Biochemist: The site on the RNA-binding protein Hfq poses a mixed chemical problem: exposed aromatic and aliphatic side chains lie among charges of both signs. How does a minibinder cover the greasy part while accommodating the charges?

The target sequence is MPAEKTQNVQDVFLNYIRKNKAPVTIFLVNGVKLQGIVTWFDNFSLLLRRDGHTQLVYKHAISTIMPASPVQLFEPTKEEVEA

The starting binder is MTREELFARFLAVLETQEGVSPEFKARMRRDYQADIDQFFAYNGDNPSAEDTADLIEFIEVKTRADAAEYRRQQRGGAAGAANQ

The predicted pose of the binder on its target:
Amino acid sequence: MPAEKTQNVQDVFLNYIRKNKAPVTIFLVNGVKLQGIVTWFDNFSLLLRRDGHTQLVYKHAISTIMPASPVQLFEPTKEEVEA
Amino acid sequence: MTREELFARFLAVLETQEGVSPEFKARMRRDYQADIDQFFAYNGDNPSAEDTADLIEFIEVKTRADAAEYRRQQRGGAAGAANQ
Repeated sequence: MPAEKTQNVQDVFLNYIRKNKAPVTIFLVNGVKLQGIVTWFDNFSLLLRRDGHTQLVYKHAISTIMPASPVQLFEPTKEEVEA
Repeated sequence: MTREELFARFLAVLETQEGVSPEFKARMRRDYQADIDQFFAYNGDNPSAEDTADLIEFIEVKTRADAAEYRRQQRGGAAGAANQ
């Protein structure tokens, strides 16, 4: 794997918000918005948790993923803040 | 859980899904292996129990949803899925 990343920028972003349990708003292409925490993802989908419920969201249905707080990308590693 | 234990658990979920083709099952098995590889790559050799539970939940939900979508496409084609 390239040393500067394990995958593309989208995967770095998703892994960061997943690992830090960062609240996000997901805007779907059909105009719906969802809020919650991404718990895992793969190349085609992600799982969003909210109020004890989970929902599978296919990436092709997503317009935008907006975190509630600034996202730190391309940091050296997650082991600096692993907890 | 080991990689083998995770894979076996995901296969058990896949085997509960009816009305899916051998090609669908073969794709899901490849996807499970890739998902497990990615999981340990992102979480290291000692993933937390919470992270492991999150992966398991994701795979179980996705397996059921993908199988349901596959069956829906067999009845009405890809356009039928967009009516959700």

Structural biologist: Every structure and binding outcome we discuss is a computational prediction, not a measurement. The binder faces the site with its second and third helices. Each trial is compared with the parent sequence, meaning the best design so far.

Biochemist: Take F58L. The binder's Phe58, in helix 3, rests against the target's Trp40, Phe41, Asp42, Leu46, Leu47 and Leu56. Does the mutation improve or worsen binding?

Structural biologist: It is predicted to worsen it greatly, and no reliable bound arrangement emerges. Leucine is still hydrophobic, but probably cannot cover this broad patch as the flat ring does.

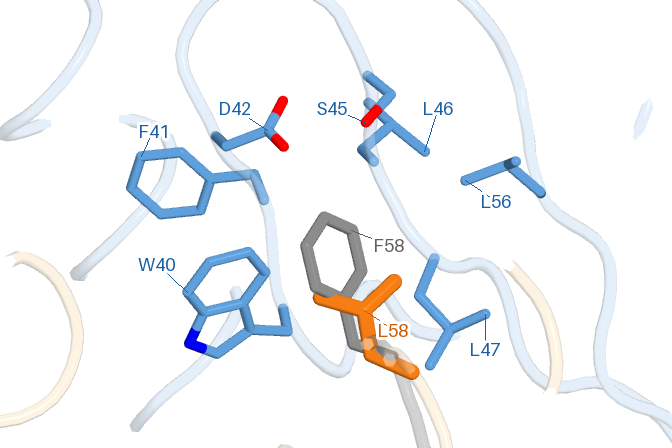
F58L beside target Trp40, Leu47 and Leu56, with the old side chain gray, the new one orange and target residues blue. These views use one predicted model apiece and draw its polar contacts as dashes; the discussion ignores those that don't recur across predictions.

Biochemist: In binder helix 2, Phe39 touches the target's Trp40, and Tyr42 lies against its Asn15, Trp40 and Phe41. What's the verdict on F39Y with Y42V?

Structural biologist: Unfavorable: weaker predicted binding. Tyr39 keeps the tryptophan contact, but Val42 only grazes the target's Asn15, and the binder's Asn43 loses its hydrogen bond to target Arg18. Valine may be too short, though either mutation could contribute.

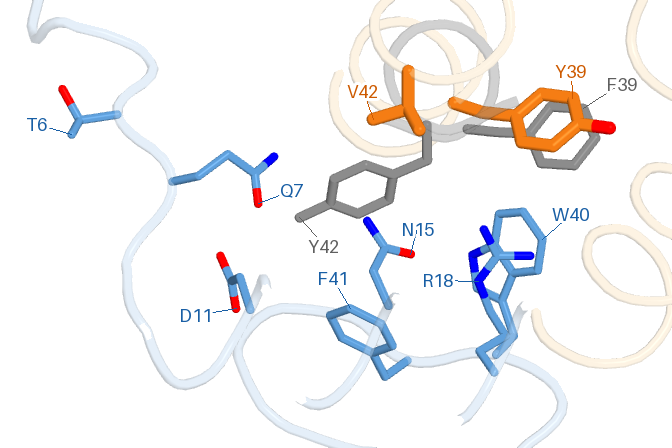
Y42V and F39Y near target Asn15, Trp40 and Phe41.

Biochemist: What happens if we go with Y42F alone, at that same contact with target Asn15, Trp40 and Phe41?

Structural biologist: Predicted binding is roughly unchanged, so the parent sequence stays. Phenylalanine touches the same residues, suggesting that the hydroxyl adds little.

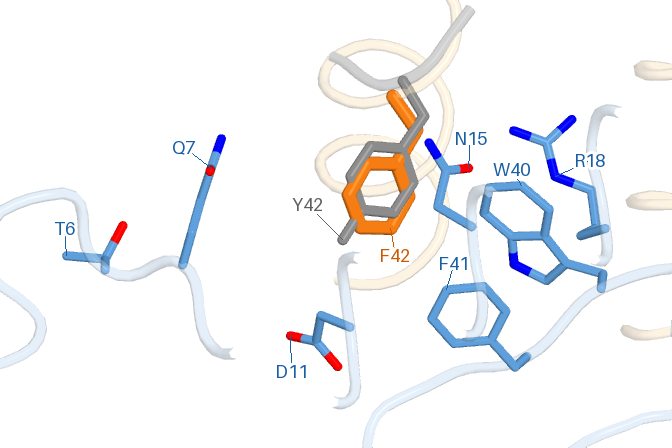
Y42F near target Asn15, Trp40 and Phe41.

Biochemist: The binder's Asn43, in helix 2, hydrogen-bonds to the target's Arg18. Does N43D help or hurt?

Structural biologist: It helps in the prediction, and joins the parent sequence. Asp43 forms salt bridges with the target's Arg18 and Lys19, while the binder's Asp51 trades Arg18 for Lys19. A carboxylate of nearly the same shape as the amide probably suits this positively charged stretch of helix better.

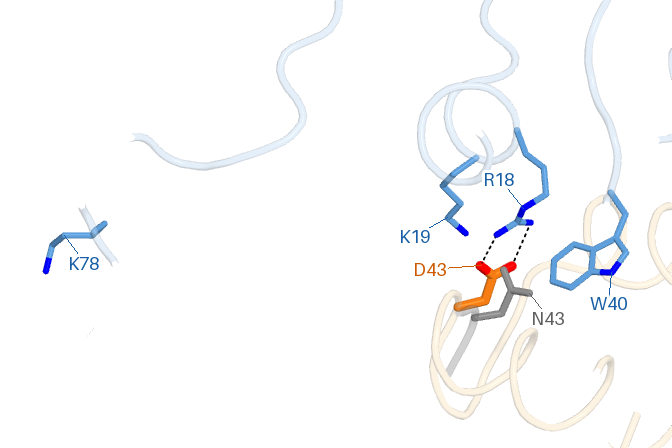
N43D near target Arg18 and Lys19.

Biochemist: Leu55, in binder helix 3, sits against the target's Trp40. What's the verdict on L55Y?

Structural biologist: Unfavorable, with weaker binding expected. Tyr55 still touches that tryptophan, so the contacts don't explain the decline. The larger, more polar side chain may simply fit less well.

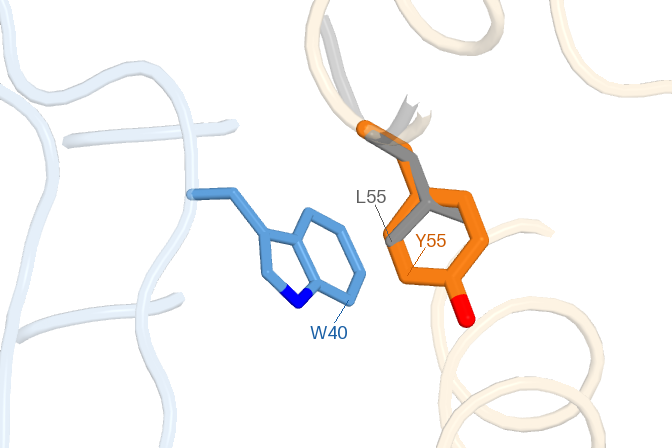
L55Y beside target Trp40.

Biochemist: Further along that helix, Lys62 leans on the target's Asp42 and forms a salt bridge with it. What happens with K62Q?

Structural biologist: Modelled binding gets much weaker. Gln62 offers Asp42 only a neutral hydrogen bond. Losing the positive charge and long aliphatic stem plausibly matters beside this acidic residue.

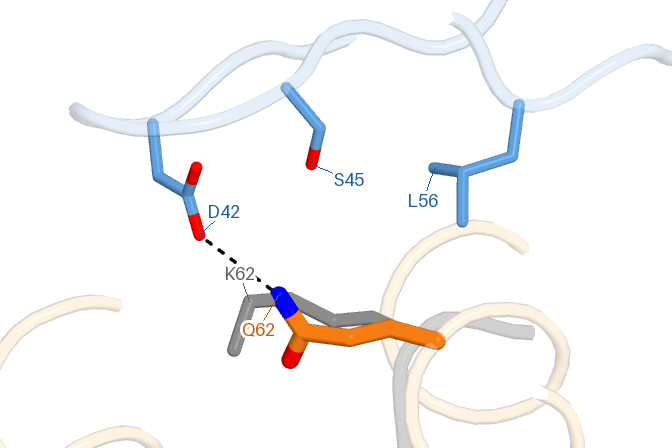
K62Q near target Asp42, Ser45 and Leu56.

Biochemist: Consider D43F with K62Y. The binder's Asp43 pairs with target Arg18 and Lys19, and its Lys62 with target Asp42. Better or worse?

Structural biologist: Far worse in the prediction, with no dependable placement of the binder. Removing complementary charges from separate parts of the interface is a likely cause, but I can't divide the blame.

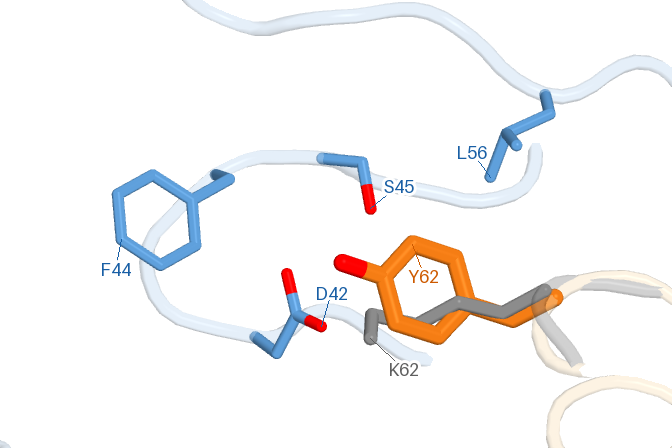
K62Y, with the variant overlaid on the parent's pose, near target Asp42, Phe44 and Leu56.

Biochemist: In binder helix 3, Asp51 pairs with the target's Lys19 and Lys21, while Glu57 touches its Leu47 and Thr54, hydrogen-bonding to the latter. What's the verdict on D51E with E57F?

Structural biologist: Strongly unfavorable for predicted binding. Glu51 keeps only the Lys19 bridge, and Phe57 touches the same target residues but cannot make the hydrogen bond. Either polar loss could matter.

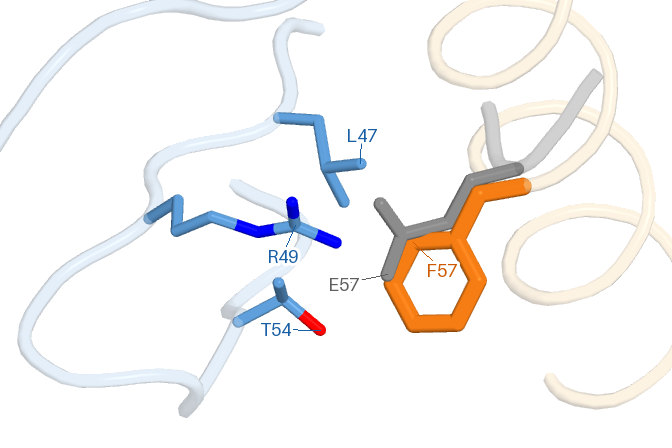
E57F near target Leu47, Arg49 and Thr54.

Biochemist: Glu50, early in binder helix 3, lies against the target's Lys21. What happens if we reverse its charge with E50K?

Structural biologist: Binding is expected to weaken. Lys50 ends up near the target's Arg49, and the repulsion presumably outweighs a salt bridge regained between binder Asp51 and target Arg18.

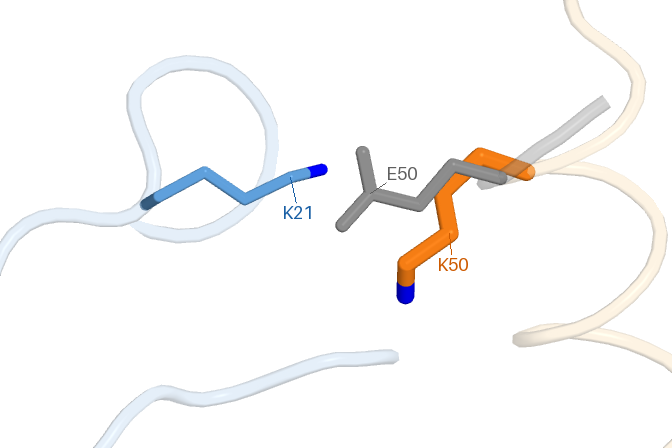
E50K beside target Lys21.

Biochemist: Back to the binder's Tyr42, against target Asn15, Trp40 and Phe41. Does Y42K improve or worsen binding?

Structural biologist: It worsens predicted binding sharply. Lys42 still touches Trp40 but brings positive charge close to the target's Arg18. Despite some gains elsewhere, the salt bridges from binder Asp43 to Arg18 and from binder Asp51 to target Lys19 disappear. The lysine probably both packs less well and disturbs the neighboring charge pairs.

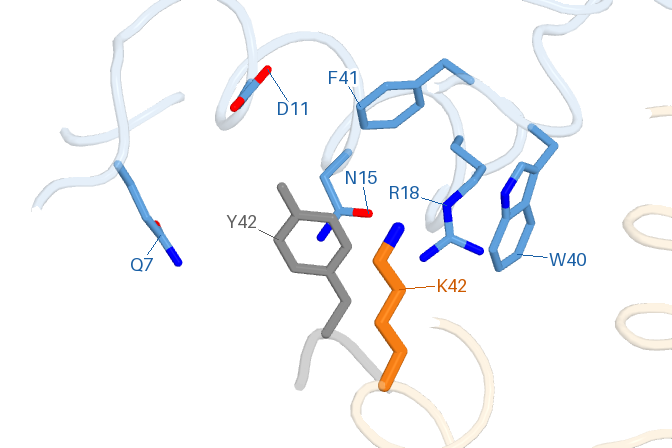
Y42K near target Asn15, Arg18, Trp40 and Phe41.

Biochemist: Gln38, in binder helix 2, just brushes the target's Asp11 and Trp40. What's the verdict on Q38W?

Structural biologist: Unfavorable: the modelled binding is weaker. Trp38 lies against the target's Lys5 instead. That contact near the chain's beginning apparently doesn't repay the added bulk, though the cause is unclear.

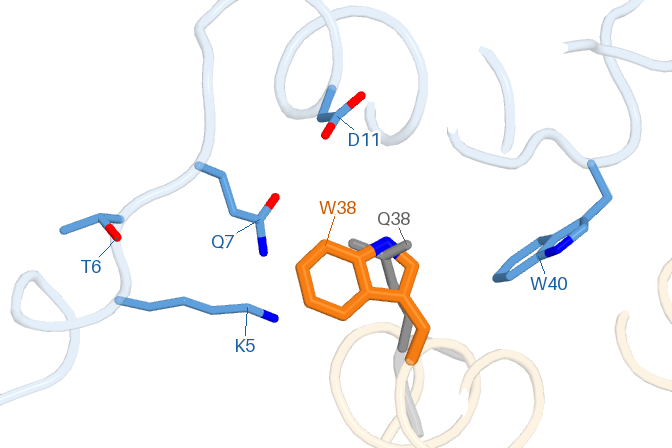
Q38W near target Lys5, Asp11 and Trp40.

Biochemist: Asp35, in binder helix 2, sits near the like-charged target Asp42, and the binder's Leu55 touches target Trp40. What happens with D35E and L55A together?

Structural biologist: Predicted binding falls steeply. Glu35 keeps the negative charge and now touches Asp42. Ala55 still reaches Trp40, but the binder's Tyr42 loses the target's Trp40 and Phe41. Repulsion and thinner hydrophobic packing could both contribute.

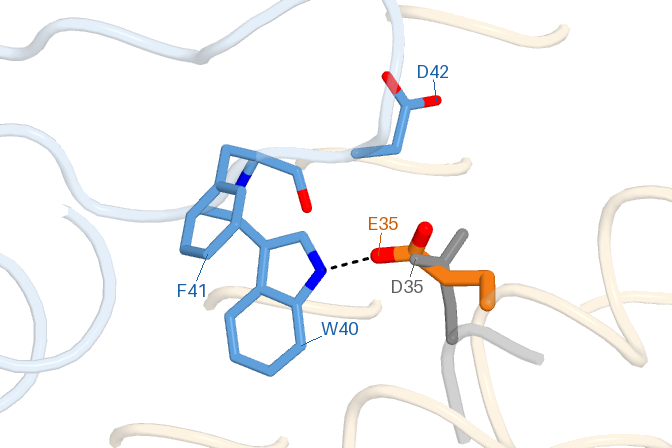
D35E near target Trp40, Phe41 and Asp42.

Biochemist: Now F58L with A65V, both in binder helix 3. Phe58 covers the target's strand residues Trp40 through Asp42, Leu46 and Leu47, while Ala65 skims its Leu56 and Tyr58. Is binding better or worse?

Structural biologist: It is predicted to be much worse, with no trustworthy bound pose. F58L did this alone in the starting design, so it is the likely cause, and valine provides no rescue.

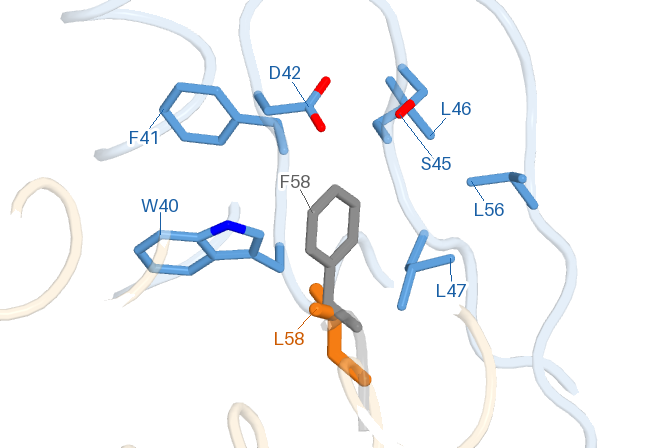
F58L near target Trp40, Leu46, Leu47 and Leu56.

Biochemist: What's the verdict on Y42S with E50N? The binder's Tyr42 contacts target Asn15, Trp40 and Phe41, and its Glu50 contacts target Lys21.

Structural biologist: Very unfavorable in the prediction. Neither new residue holds a consistent contact, and binder Asp51 loses its bridge to target Lys19. Giving up hydrophobic surface and a negative charge together probably explains it.

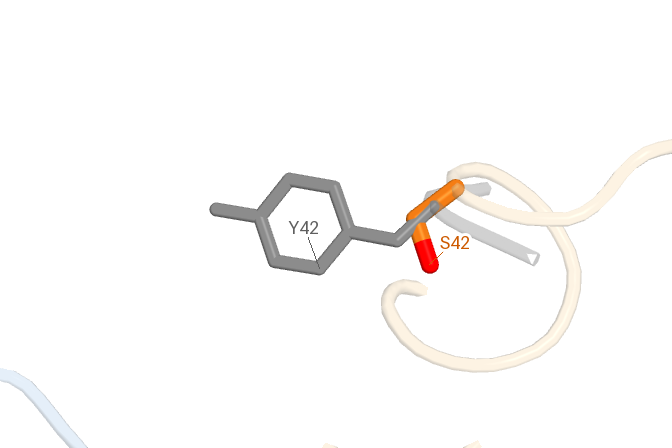
Y42S, with the old binder overlaid on the new pose and no target residue near enough to draw.

Biochemist: The binder's Asp51 bridges to target Lys19 and Lys21, and its Leu55 meets target Trp40. What happens with the conservative pair D51E and L55I?

Structural biologist: Computed binding gets weaker. Ile55 retains Trp40, but Glu51 finds no stable partner, although binder Glu50 now pairs with Lys21. Both variants carrying Glu51 lose salt bridges there, hinting that length matters as well as charge, but neither isolates it.

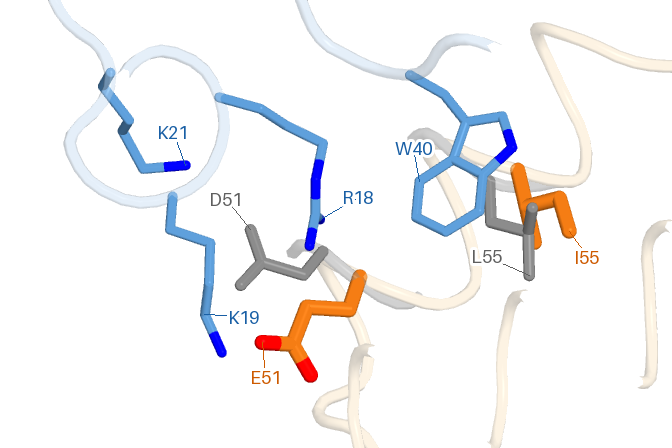
D51E and L55I near target Lys19, Lys21 and Trp40.

Biochemist: Asp54, in binder helix 3, touches the target's Thr39 and pairs with its Lys21 and Arg49. Phe58 covers the patch around target Trp40 and Leu47. Does D54N with F58V improve or worsen binding?

Structural biologist: It worsens it severely in the prediction, leaving the binder's position uncertain. Valine is smaller still than leucine, so the missing ring may be enough; the cost of neutralizing Asp54 can't be separated out.

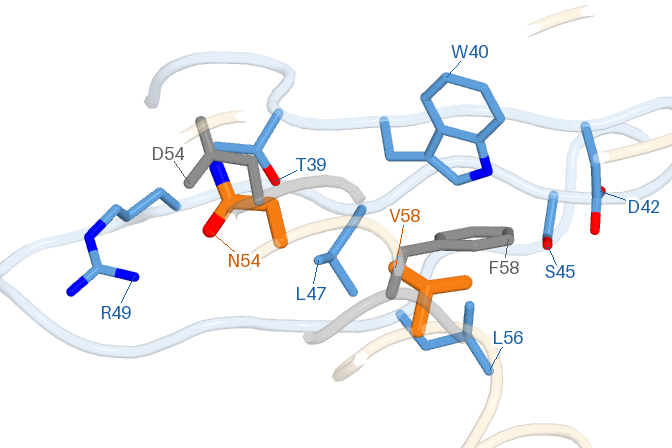
F58V and D54N near target Thr39, Trp40, Leu47 and Arg49.

Biochemist: What's the verdict on Y42E with E57I? Binder Tyr42 lies on target Asn15, Trp40 and Phe41; binder Glu57 touches target Leu47 and hydrogen-bonds to Thr54.

Structural biologist: Unfavorable: far weaker predicted binding. Glu42 leaves the aromatic residues for a salt bridge with the target's Arg18 and hydrogen bonds to its Asn15 and Lys19 backbone. Ile57 only grazes target Leu47 and Arg49, and binder Asp51 loses its Lys19 bridge. The new polar contacts apparently can't offset the combined losses.

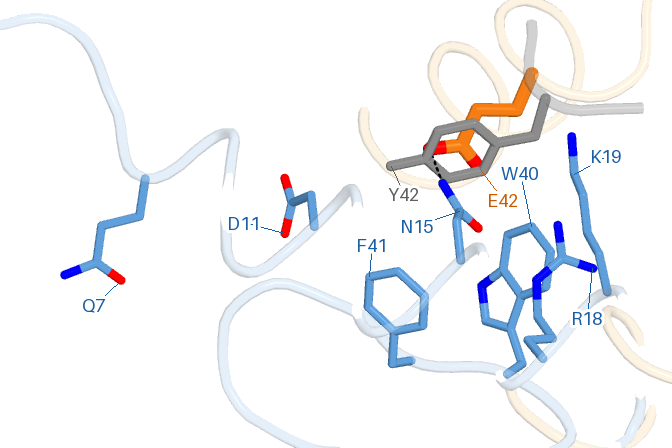
Y42E near target Asn15, Arg18, Lys19 and Trp40.

Biochemist: What happens with Q38Y and Y42W? Binder Gln38 is in faint contact with target Asp11 and Trp40, and binder Tyr42 occupies its spot by target Asn15, Trp40 and Phe41.

Structural biologist: Binding is modelled as weaker. Tyr38 hydrogen-bonds to Asp11 and lies against it, Trp40 and Phe41, while Trp42 shifts onto the target's Asp11, Val12 and Asn15. The bulky rings may compete for space, so new contacts need not mean a better fit.

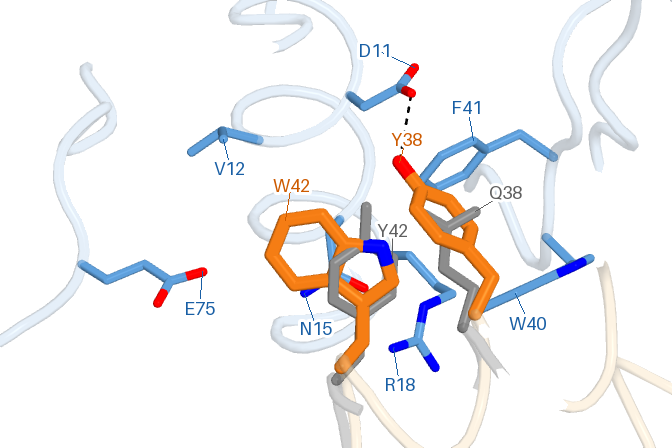
Y42W and Q38Y near target Asp11, Val12, Asn15 and Trp40.

Biochemist: Take D35N with Y42L. Binder Asp35 faces the negative charge of target Asp42, and binder Tyr42 rests on target Asn15, Trp40 and Phe41. Do these improve or worsen binding?

Structural biologist: They improve predicted binding, and both enter the parent sequence. Asn35 touches the target's Asp42 and hydrogen-bonds to it and Trp40. Leu42 keeps the tyrosine's partners, and binder Gln38 now meets Trp40 and hydrogen-bonds to the Phe41 backbone. Some contacts go, including the salt bridge from binder Lys62 to Asp42. Relieving repulsion while preserving hydrophobic packing is a plausible reason, but neither mutation can take the credit alone.

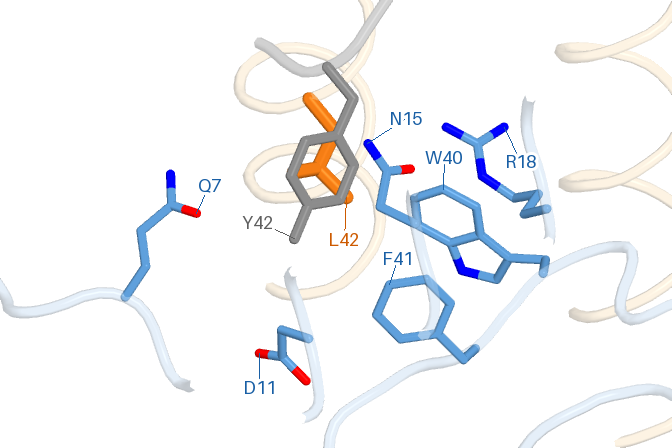
Y42L near target Asn15, Trp40 and Phe41.

Biochemist: Which design is best overall?

Structural biologist: The one carrying D35N, Y42L and N43D. It is predicted to bind far better than the start, with a confidently modelled interface.

Its sequence is MTREELFARFLAVLETQEGVSPEFKARMRRDYQANIDQFFALDGDNPSAEDTADLIEFIEVKTRADAAEYRRQQRGGAAGAANQ

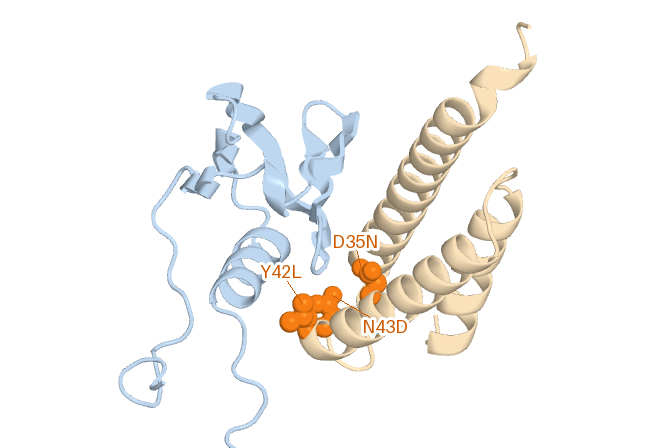
The whole final complex, with the target pale blue, the binder pale orange and side chains that differ from the start as orange spheres.

Biochemist: So what does this target want from a binder?

Structural biologist: The predictions favor a hydrophobic center: binder Phe58 across the strands, with Phe39, Leu55 and position 42 around the target's Trp40. Tyrosine and phenylalanine serve equally at 42, and leucine works alongside Asn35.

Around that center, they favor acidic binder residues at 43, 50, 51, 54 and 57, facing the target's Arg18, Lys19, Lys21 and Arg49. Near the target's Asp42, the best design has a neutral amide at 35 and lysine at 62. That lysine finally rests on target Leu56, so its value may go beyond a salt bridge.

The predictions argue against shrinking binder Phe58, putting lysine at 42 or 50, swapping Lys62 for glutamine, or adding tryptophan at 38 or tyrosine at 55. Small or acidic residues at 42 and glutamate at 51 also look unpromising, though they appear only alongside other mutations.